Client: A tyrosine sits on one strand of my target, between another tyrosine and an aspartate. The target is a bacterial GIY-YIG domain-containing protein: MKEGYVYILANSKRTVLYTGVTSDLLQRVFDHKKGQGCEFSKKYNTYYLMYYDIHQTMYEAITREKQIKKWNREWKVNLIRSINPTMKDFWNEILPDGRMHF

My starting binder is this nanobody: EVQLLESGGGEVQPGGSLRLSCAASGFTLSDYFMSWYRQAPGKQREWVSTITTSGRTLYAESVKGRFTISRDNAKNTLYLQMSSLRAEDTAVYYCARKSSSGGVGLPEGVDVWGQGTLVTVKP

Structure prediction before any mutation:
């Protein structure tokens, strides 16, 4: 059984949001930052990790991701701010070395 | 019958330590995300910590570095080791089993609650 991650990325100004799902959050966010994630992220430079959550299965994560994708911007920002009030990039919190314990 | 039974609450001085226990019955604890929540008087129940099925641990920012969640699969028991306790940690602490549809951090994903155990940090 594989855990699933739901995440939200933003551009540098936090004006554009991208919602995604993955079984490997670290690798997936790294791919986005390298411009190898998806066409949307490459076009709009959504490289900064604003939010993530962990679900027991990929099915539950995909279900949640589809739900969030239908939300307006205000609802997505409220979700982000519930765990990330300053809208900082969480990338360093998910890295595997000591600066990144997650 | 599925049950969660917390114990280990009590009074403690600021800066002190306390270990909470949650005995699970009727299910295998390691098959679920297991969480601690707390509720101070007049406040909403808030998430404290979660241990995932794979053993990954997650903490609310307010407790990170002071609290440690763990489990003993042989005893089917969840633990919360609390240290450097502060007055604002005073609350009823609840053990919780997360449903398969719930993410961490929000109480709507809980399908089993314990009865709670009171932790009081003296001013």

Consultant: The structures and outcomes we discuss all come from a structural model, so they are plausible predictions that no measurement has verified. Numbering runs sequentially along each chain, with no antibody scheme. The starting design has no reliable placement on the target, and each variant is compared with the best so far, the working design.

Client: Take S to E at position 101 and G to E at position 103, both in the binder's CDR3 loop. Neither old residue has a dependable contact.

Consultant: The pair underperforms in silico and is dropped. The binder's placement stays uncertain, so no contact explains the loss, and neither glutamate can be blamed alone.

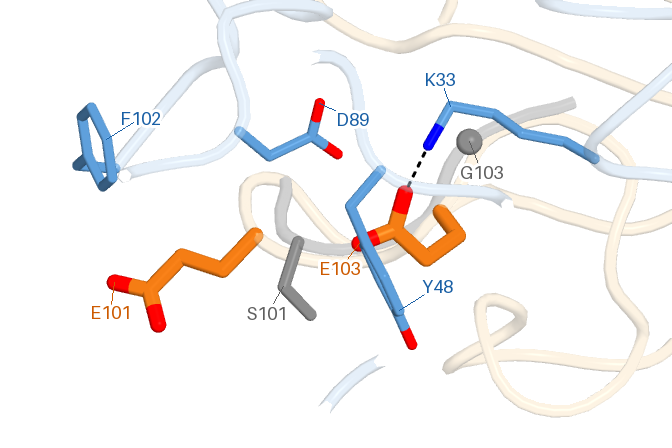
S to E at position 101 and G to E at position 103, with the old binder laid onto the new pose, old side chains gray, new ones orange, and target K33, Y48, D89 and F102 blue. Here and below, any dashes link polar atoms that lie close in one sampled model; the text counts only contacts that most of the models share.

Client: What about R to K at position 56, in CDR2, where the arginine has no defined partner?

Consultant: It comes out level, so the arginine stays. The swap preserves the positive charge and leaves the pose unresolved.

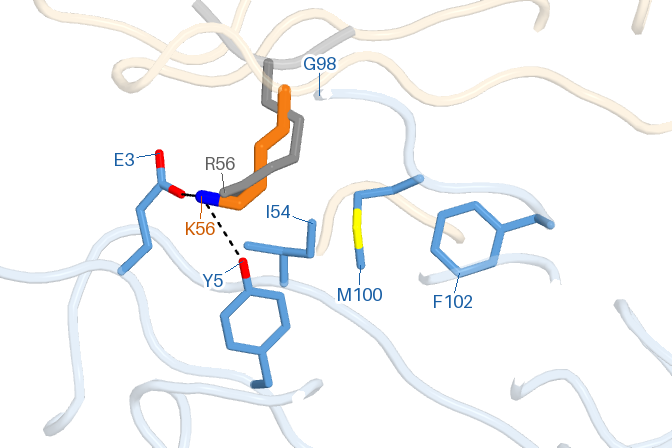
R to K at position 56, with target residues including E3, Y5 and I54.

Client: And K to S at position 98? That CDR3 lysine has no established contact either.

Consultant: This variant underperforms in silico and is set aside. Without a trustworthy pose, the cause is unclear.

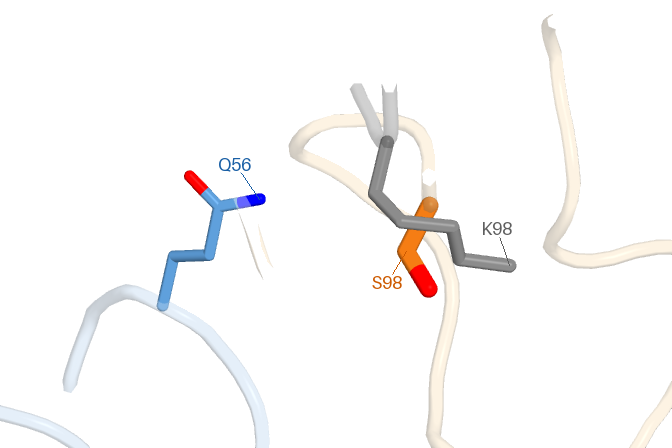
K to S at position 98, with target Q56.

Client: How does G to R at position 105 fare? The glycine, also in CDR3, has no assignable contacts.

Consultant: It outperforms the start in silico by a wide margin and becomes the working design. A definite pose appears, in which binder R105 lies against target Y52, D53 and I83. It hydrogen-bonds to target Y52, makes a backbone hydrogen bond with D53 and forms a salt bridge with E93. Arginine probably suits this spot because its long stem covers nonpolar surface while its charged tip reaches a carboxylate. Glycine can do neither.

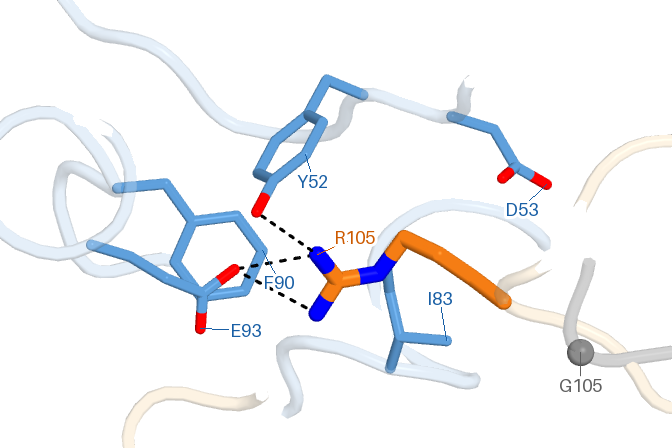
G to R at position 105, with target Y52, D53, I83, F90 and E93.

Client: Binder S100, in CDR3, only grazes target Q56 and E60. What does S to K at position 100 do?

Consultant: In silico it underperforms badly, and the serine stays. The lysine grazes the same residues, but binder framework residues E61 and K64 lose hydrogen bonds to target E93 and N92, respectively, and E61 loses its packing there too. The swap may alter how the whole nanobody sits.

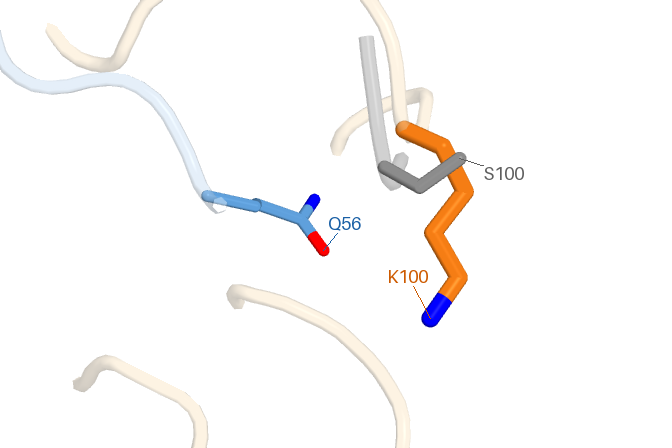
S to K at position 100, with target Q56.

Client: Consider F to L at position 33, in CDR1. The ring rests against target E3, I54 and Q56.

Consultant: The result is about even, so phenylalanine remains. Leucine touches target I54, H55 and Q56, and a backbone hydrogen bond to Q56 is gained by binder D31 and lost by binder S99. A nonpolar side chain seems sufficient here, aromatic or not.

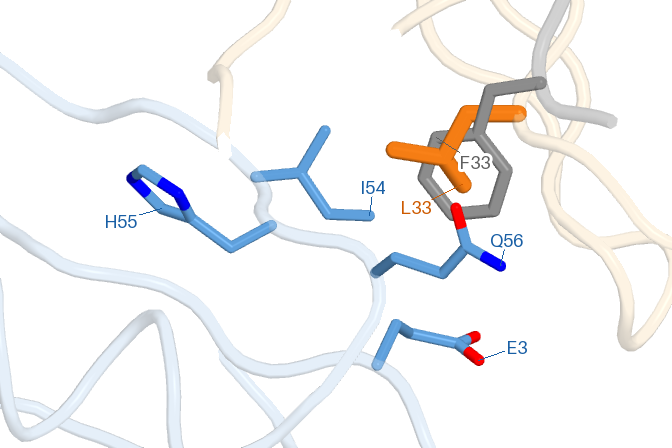
F to L at position 33, with target E3, I54, H55 and Q56.

Client: Suppose R to T at position 105 comes with L to Y at position 106. The arginine engages target Y52, D53, I83 and E93, while the leucine brushes target D53, L79, S82 and I83.

Consultant: That variant underperforms heavily in silico and is discarded. The binder no longer has a reliable pose. Losing the arginine's contacts is a plausible cause, though the bulkier tyrosine could contribute.

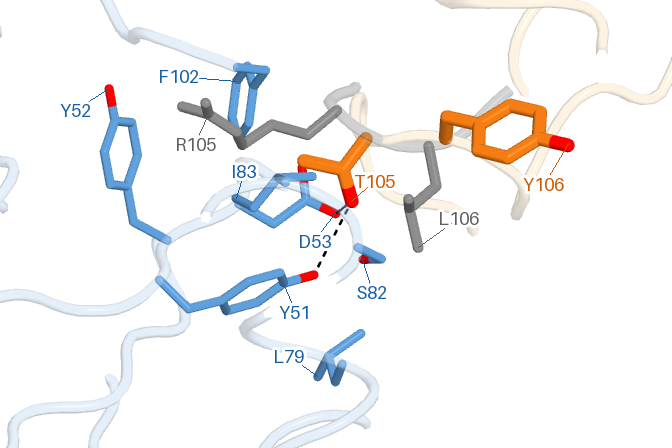
R to T at position 105 and L to Y at position 106, with target residues including Y52, D53, L79, S82 and I83.

Client: What about R to K at position 105, starting from those same arginine contacts?

Consultant: It roughly matches the working design, which keeps arginine. Lysine retains the salt bridge to target E93, the backbone hydrogen bond to D53 and the packing against D53 and I83, but loses Y52. This suggests that a long, positive side chain matters more than contact with the tyrosine.

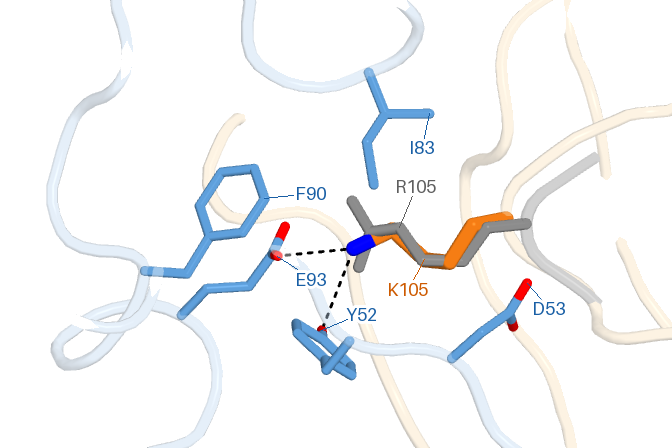
R to K at position 105, with target Y52, D53, I83, F90 and E93.

Client: Next door is V to L at position 104. The valine lies against target I54, and its backbone hydrogen-bonds to target D53 and I54.

Consultant: There is no real change, and valine stays. Leucine keeps those contacts, perhaps because the bonds depend on the main chain. The pose does shift, with binder E61 and K64 losing hydrogen bonds at target N92 and E93, yet without evident cost.

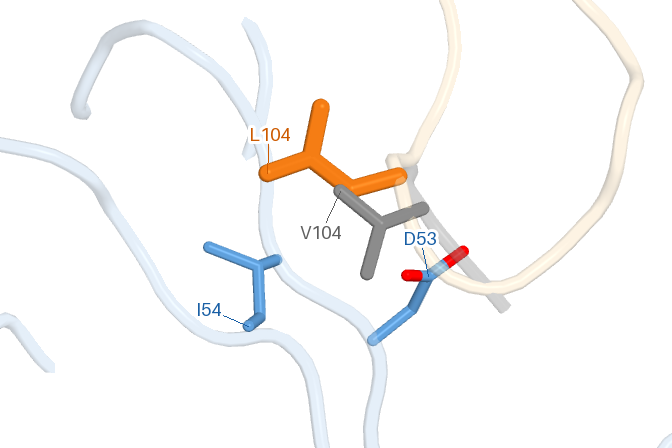
V to L at position 104, with target D53 and I54.

Client: And S to H at position 99? This CDR3 serine has a backbone hydrogen bond to target Q56.

Consultant: The variant holds level and is not adopted. Histidine finds no lasting target contact, so that bond appears dispensable.

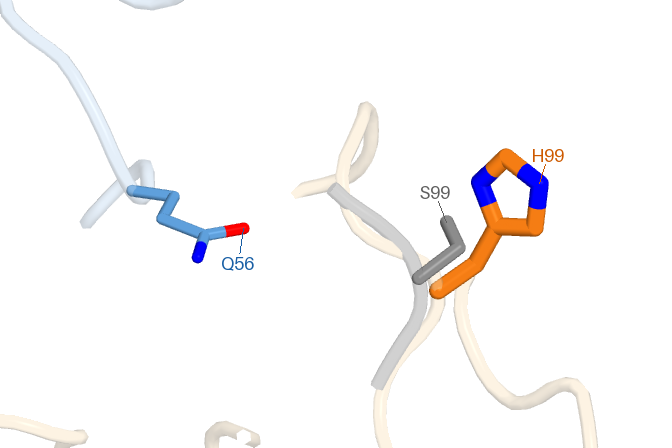
S to H at position 99, with target Q56.

Client: How about S to T at position 100, where serine skims target Q56 and E60?

Consultant: It fares about the same, so serine is retained. Threonine skims the same pair, and its extra methyl group apparently finds little to do.

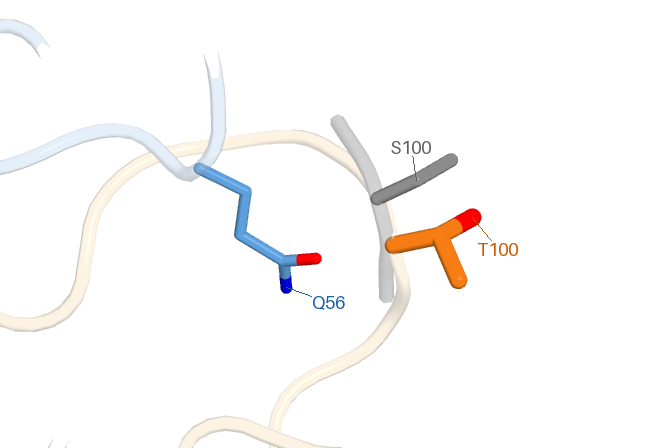
S to T at position 100, with target Q56.

Client: In CDR2, binder R56 now hydrogen-bonds to target Y5. What follows from R to L at position 56?

Consultant: The swap underperforms in silico and is left behind. Leucine's side chain cannot hydrogen-bond, and it only lightly touches target Y5 and I54. Binder T53 and S54 gain hydrogen bonds to target E3, but binder E61 and K64 lose contacts with target E93 and N92. This position likely prefers a long polar side chain, consistent with lysine's earlier tie.

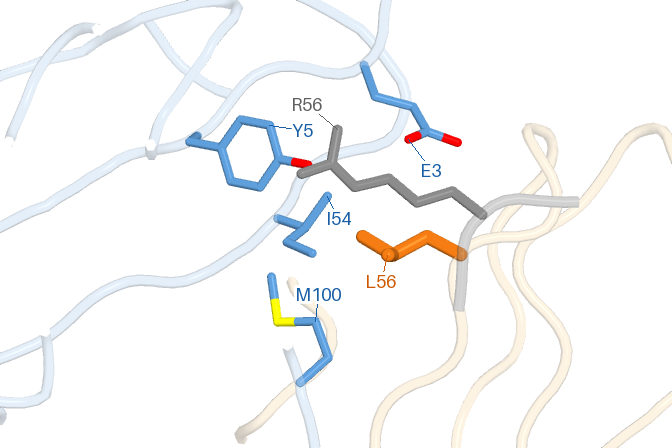
R to L at position 56, with target E3, Y5, I54 and M100.

Client: What of R to L at position 105, replacing the arginine that meets target Y52, D53, I83 and E93?

Consultant: It underperforms by a large margin in silico, so arginine stays. The pose becomes uncertain, this time from a single swap. Nonpolar bulk alone seems a poor substitute for the reach and charge that arginine and lysine share.

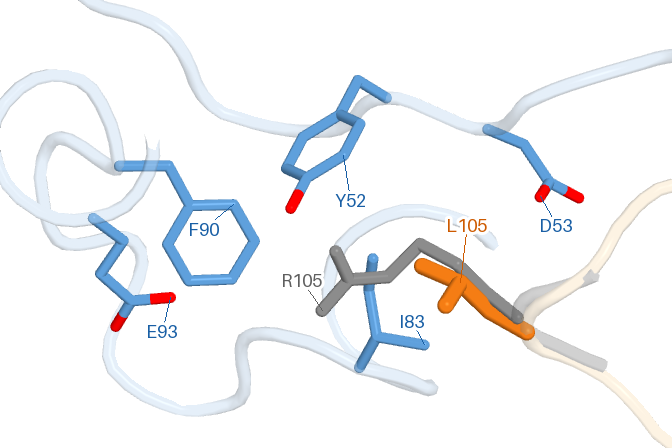
R to L at position 105, with target Y52, D53, I83, F90 and E93.

Client: Now combine Y to G at position 32 with S to K at position 100. The CDR1 tyrosine has no stable target contact, and the serine just reaches target Q56 and E60.

Consultant: Together they outperform the working design in silico, and both are carried forward. Binder G32 brushes target Q56, binder K100 brushes Q56 and E60, and binder S101 gains a backbone hydrogen bond to target H55. The lysine alone is strongly unfavorable, so its effect or its cost is evidently offset by the glycine. Removing the ring may give the loops room to settle, but no variant shows what glycine does by itself.

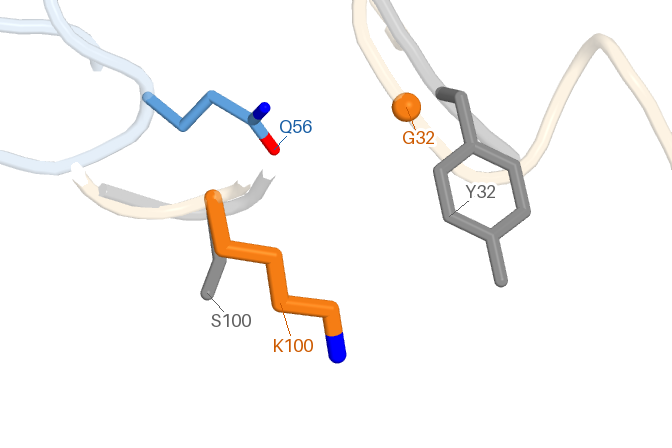
Y to G at position 32 and S to K at position 100, with target Q56.

Client: Then K to P at position 100 with V to I at position 104? The lysine grazes target Q56 and E60, while the valine touches target I54 and has a backbone hydrogen bond to D53.

Consultant: This combination underperforms in silico, and neither swap is kept. Both positions hold their contacts, isoleucine adds a main-chain bond with target I54, and binder R56 regains its bond to target Y5. However, binder F33 loses its packing against target I54 and H55, and binder S54 loses a hydrogen bond to target E3. Proline might constrain the loop, though the two effects cannot be separated.

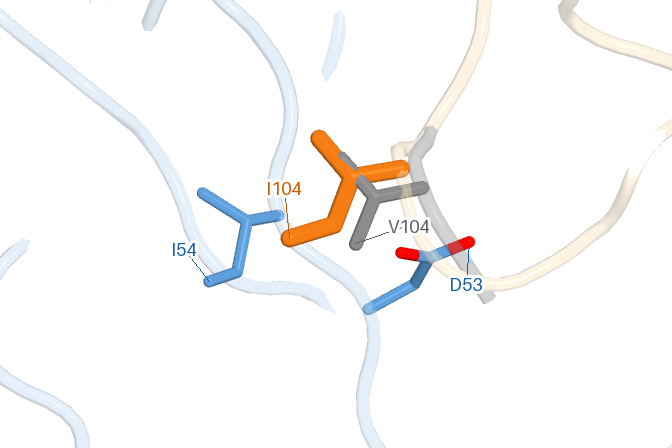
V to I at position 104, with target D53 and I54.

Client: What happens with R to Y at position 105? The arginine still contacts target Y52, D53, I83 and E93.

Consultant: Tyrosine underperforms arginine in silico and is not taken up. It lies against target D53 and I83 but lacks the hydrogen bonds and salt bridge, and binder E61 loses its contacts with target K88 and E93. The ring probably replaces some of the packing, while offering no charge.

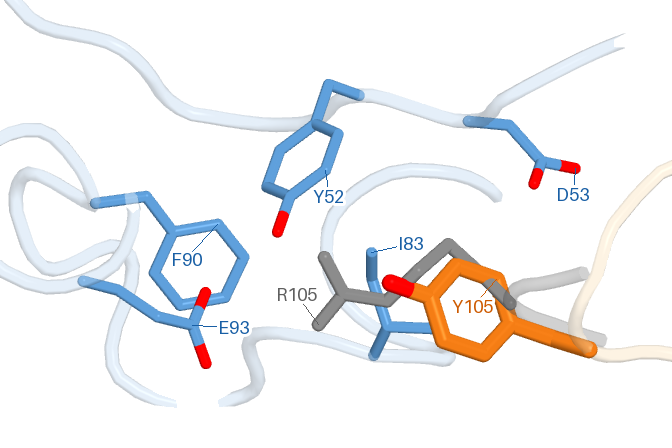
R to Y at position 105, with target Y52, D53, I83, F90 and E93.

Client: And K to T at position 98, where lysine makes only glancing contact with target Q56?

Consultant: In silico this far outperforms the working design and takes its place. Threonine touches target Q56 just as lightly, while binder G102 gains a backbone hydrogen bond to target H55. That hardly explains so large a gain. The branched side chain may help shape CDR3. Simply removing lysine may not suffice, since serine underperforms here, albeit in the starting design.

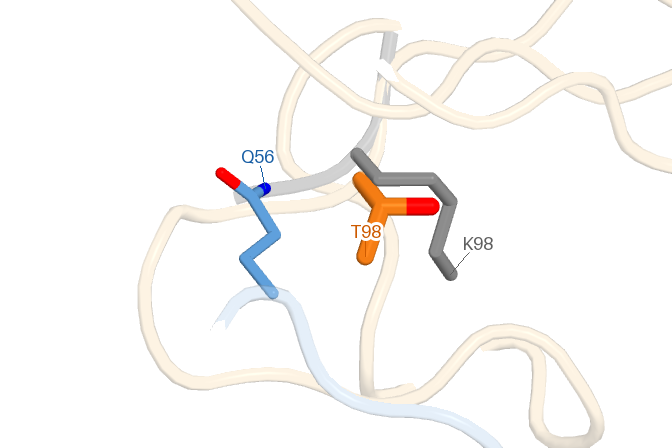
K to T at position 98, with target Q56.

Client: Take G to L at position 32 with F to L at position 33. The glycine skims target Q56, and the phenylalanine covers target E3, I54, H55 and Q56.

Consultant: It is essentially a tie, so the working design stands. Binder L32 skims target Q56, while binder L33 loses target E3, keeps the other three and adds a backbone hydrogen bond to Q56. Binder V104 gains a main-chain bond with target I54. These gains and losses may simply cancel.

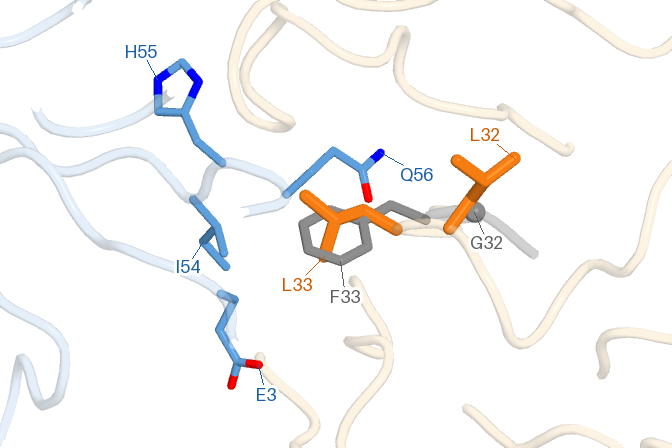
G to L at position 32 and F to L at position 33, with target E3, I54, H55 and Q56.

Client: Which design is best overall?

Consultant: The one combining Y to G at position 32, K to T at position 98, S to K at position 100 and G to R at position 105. It far outperforms the start in silico and has a confidently predicted interface: EVQLLESGGGEVQPGGSLRLSCAASGFTLSDGFMSWYRQAPGKQREWVSTITTSGRTLYAESVKGRFTISRDNAKNTLYLQMSSLRAEDTAVYYCARTSKSGGVRLPEGVDVWGQGTLVTVKP

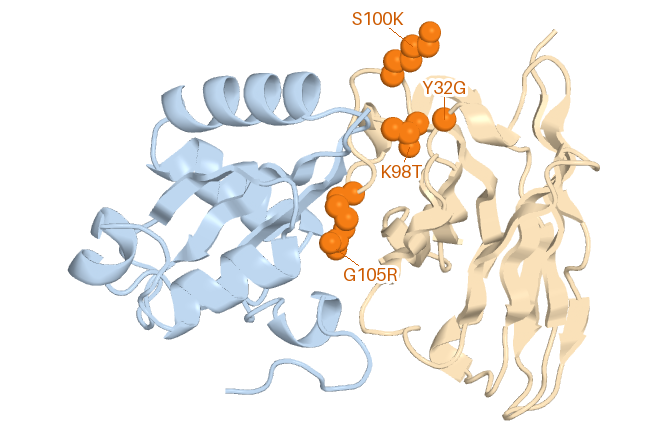
The whole final complex, with the target pale blue, the binder pale orange and the side chains that differ from the start as orange spheres.

Client: So what does this target want from a binder?

Consultant: Above all, the predictions favor a long, positive side chain at binder position 105, arginine or lysine, lying across target D53 and I83 and pairing with E93. Nearby, binder S99, S101, G102 and V104 make backbone hydrogen bonds along the target stretch from D53 to Q56. Threonine is favored at binder position 98, possibly for loop shape.

At binder position 33, either phenylalanine or leucine serves to cover target I54, H55 and Q56. In the modelled complex, the polar CDR2 residues T52, S54 and R56 engage target E3. From the framework, E61 reaches target K88 and E93, and K64 bonds to the backbone of target N92, E93 and L95.

The predictions disfavor leucine or tyrosine at binder position 105, leucine at 56, and lysine at 100 without the accompanying glycine at 32. Positions that scarcely touch the target deserve care too, since swaps at 98 and 100 produce some of the largest predicted changes.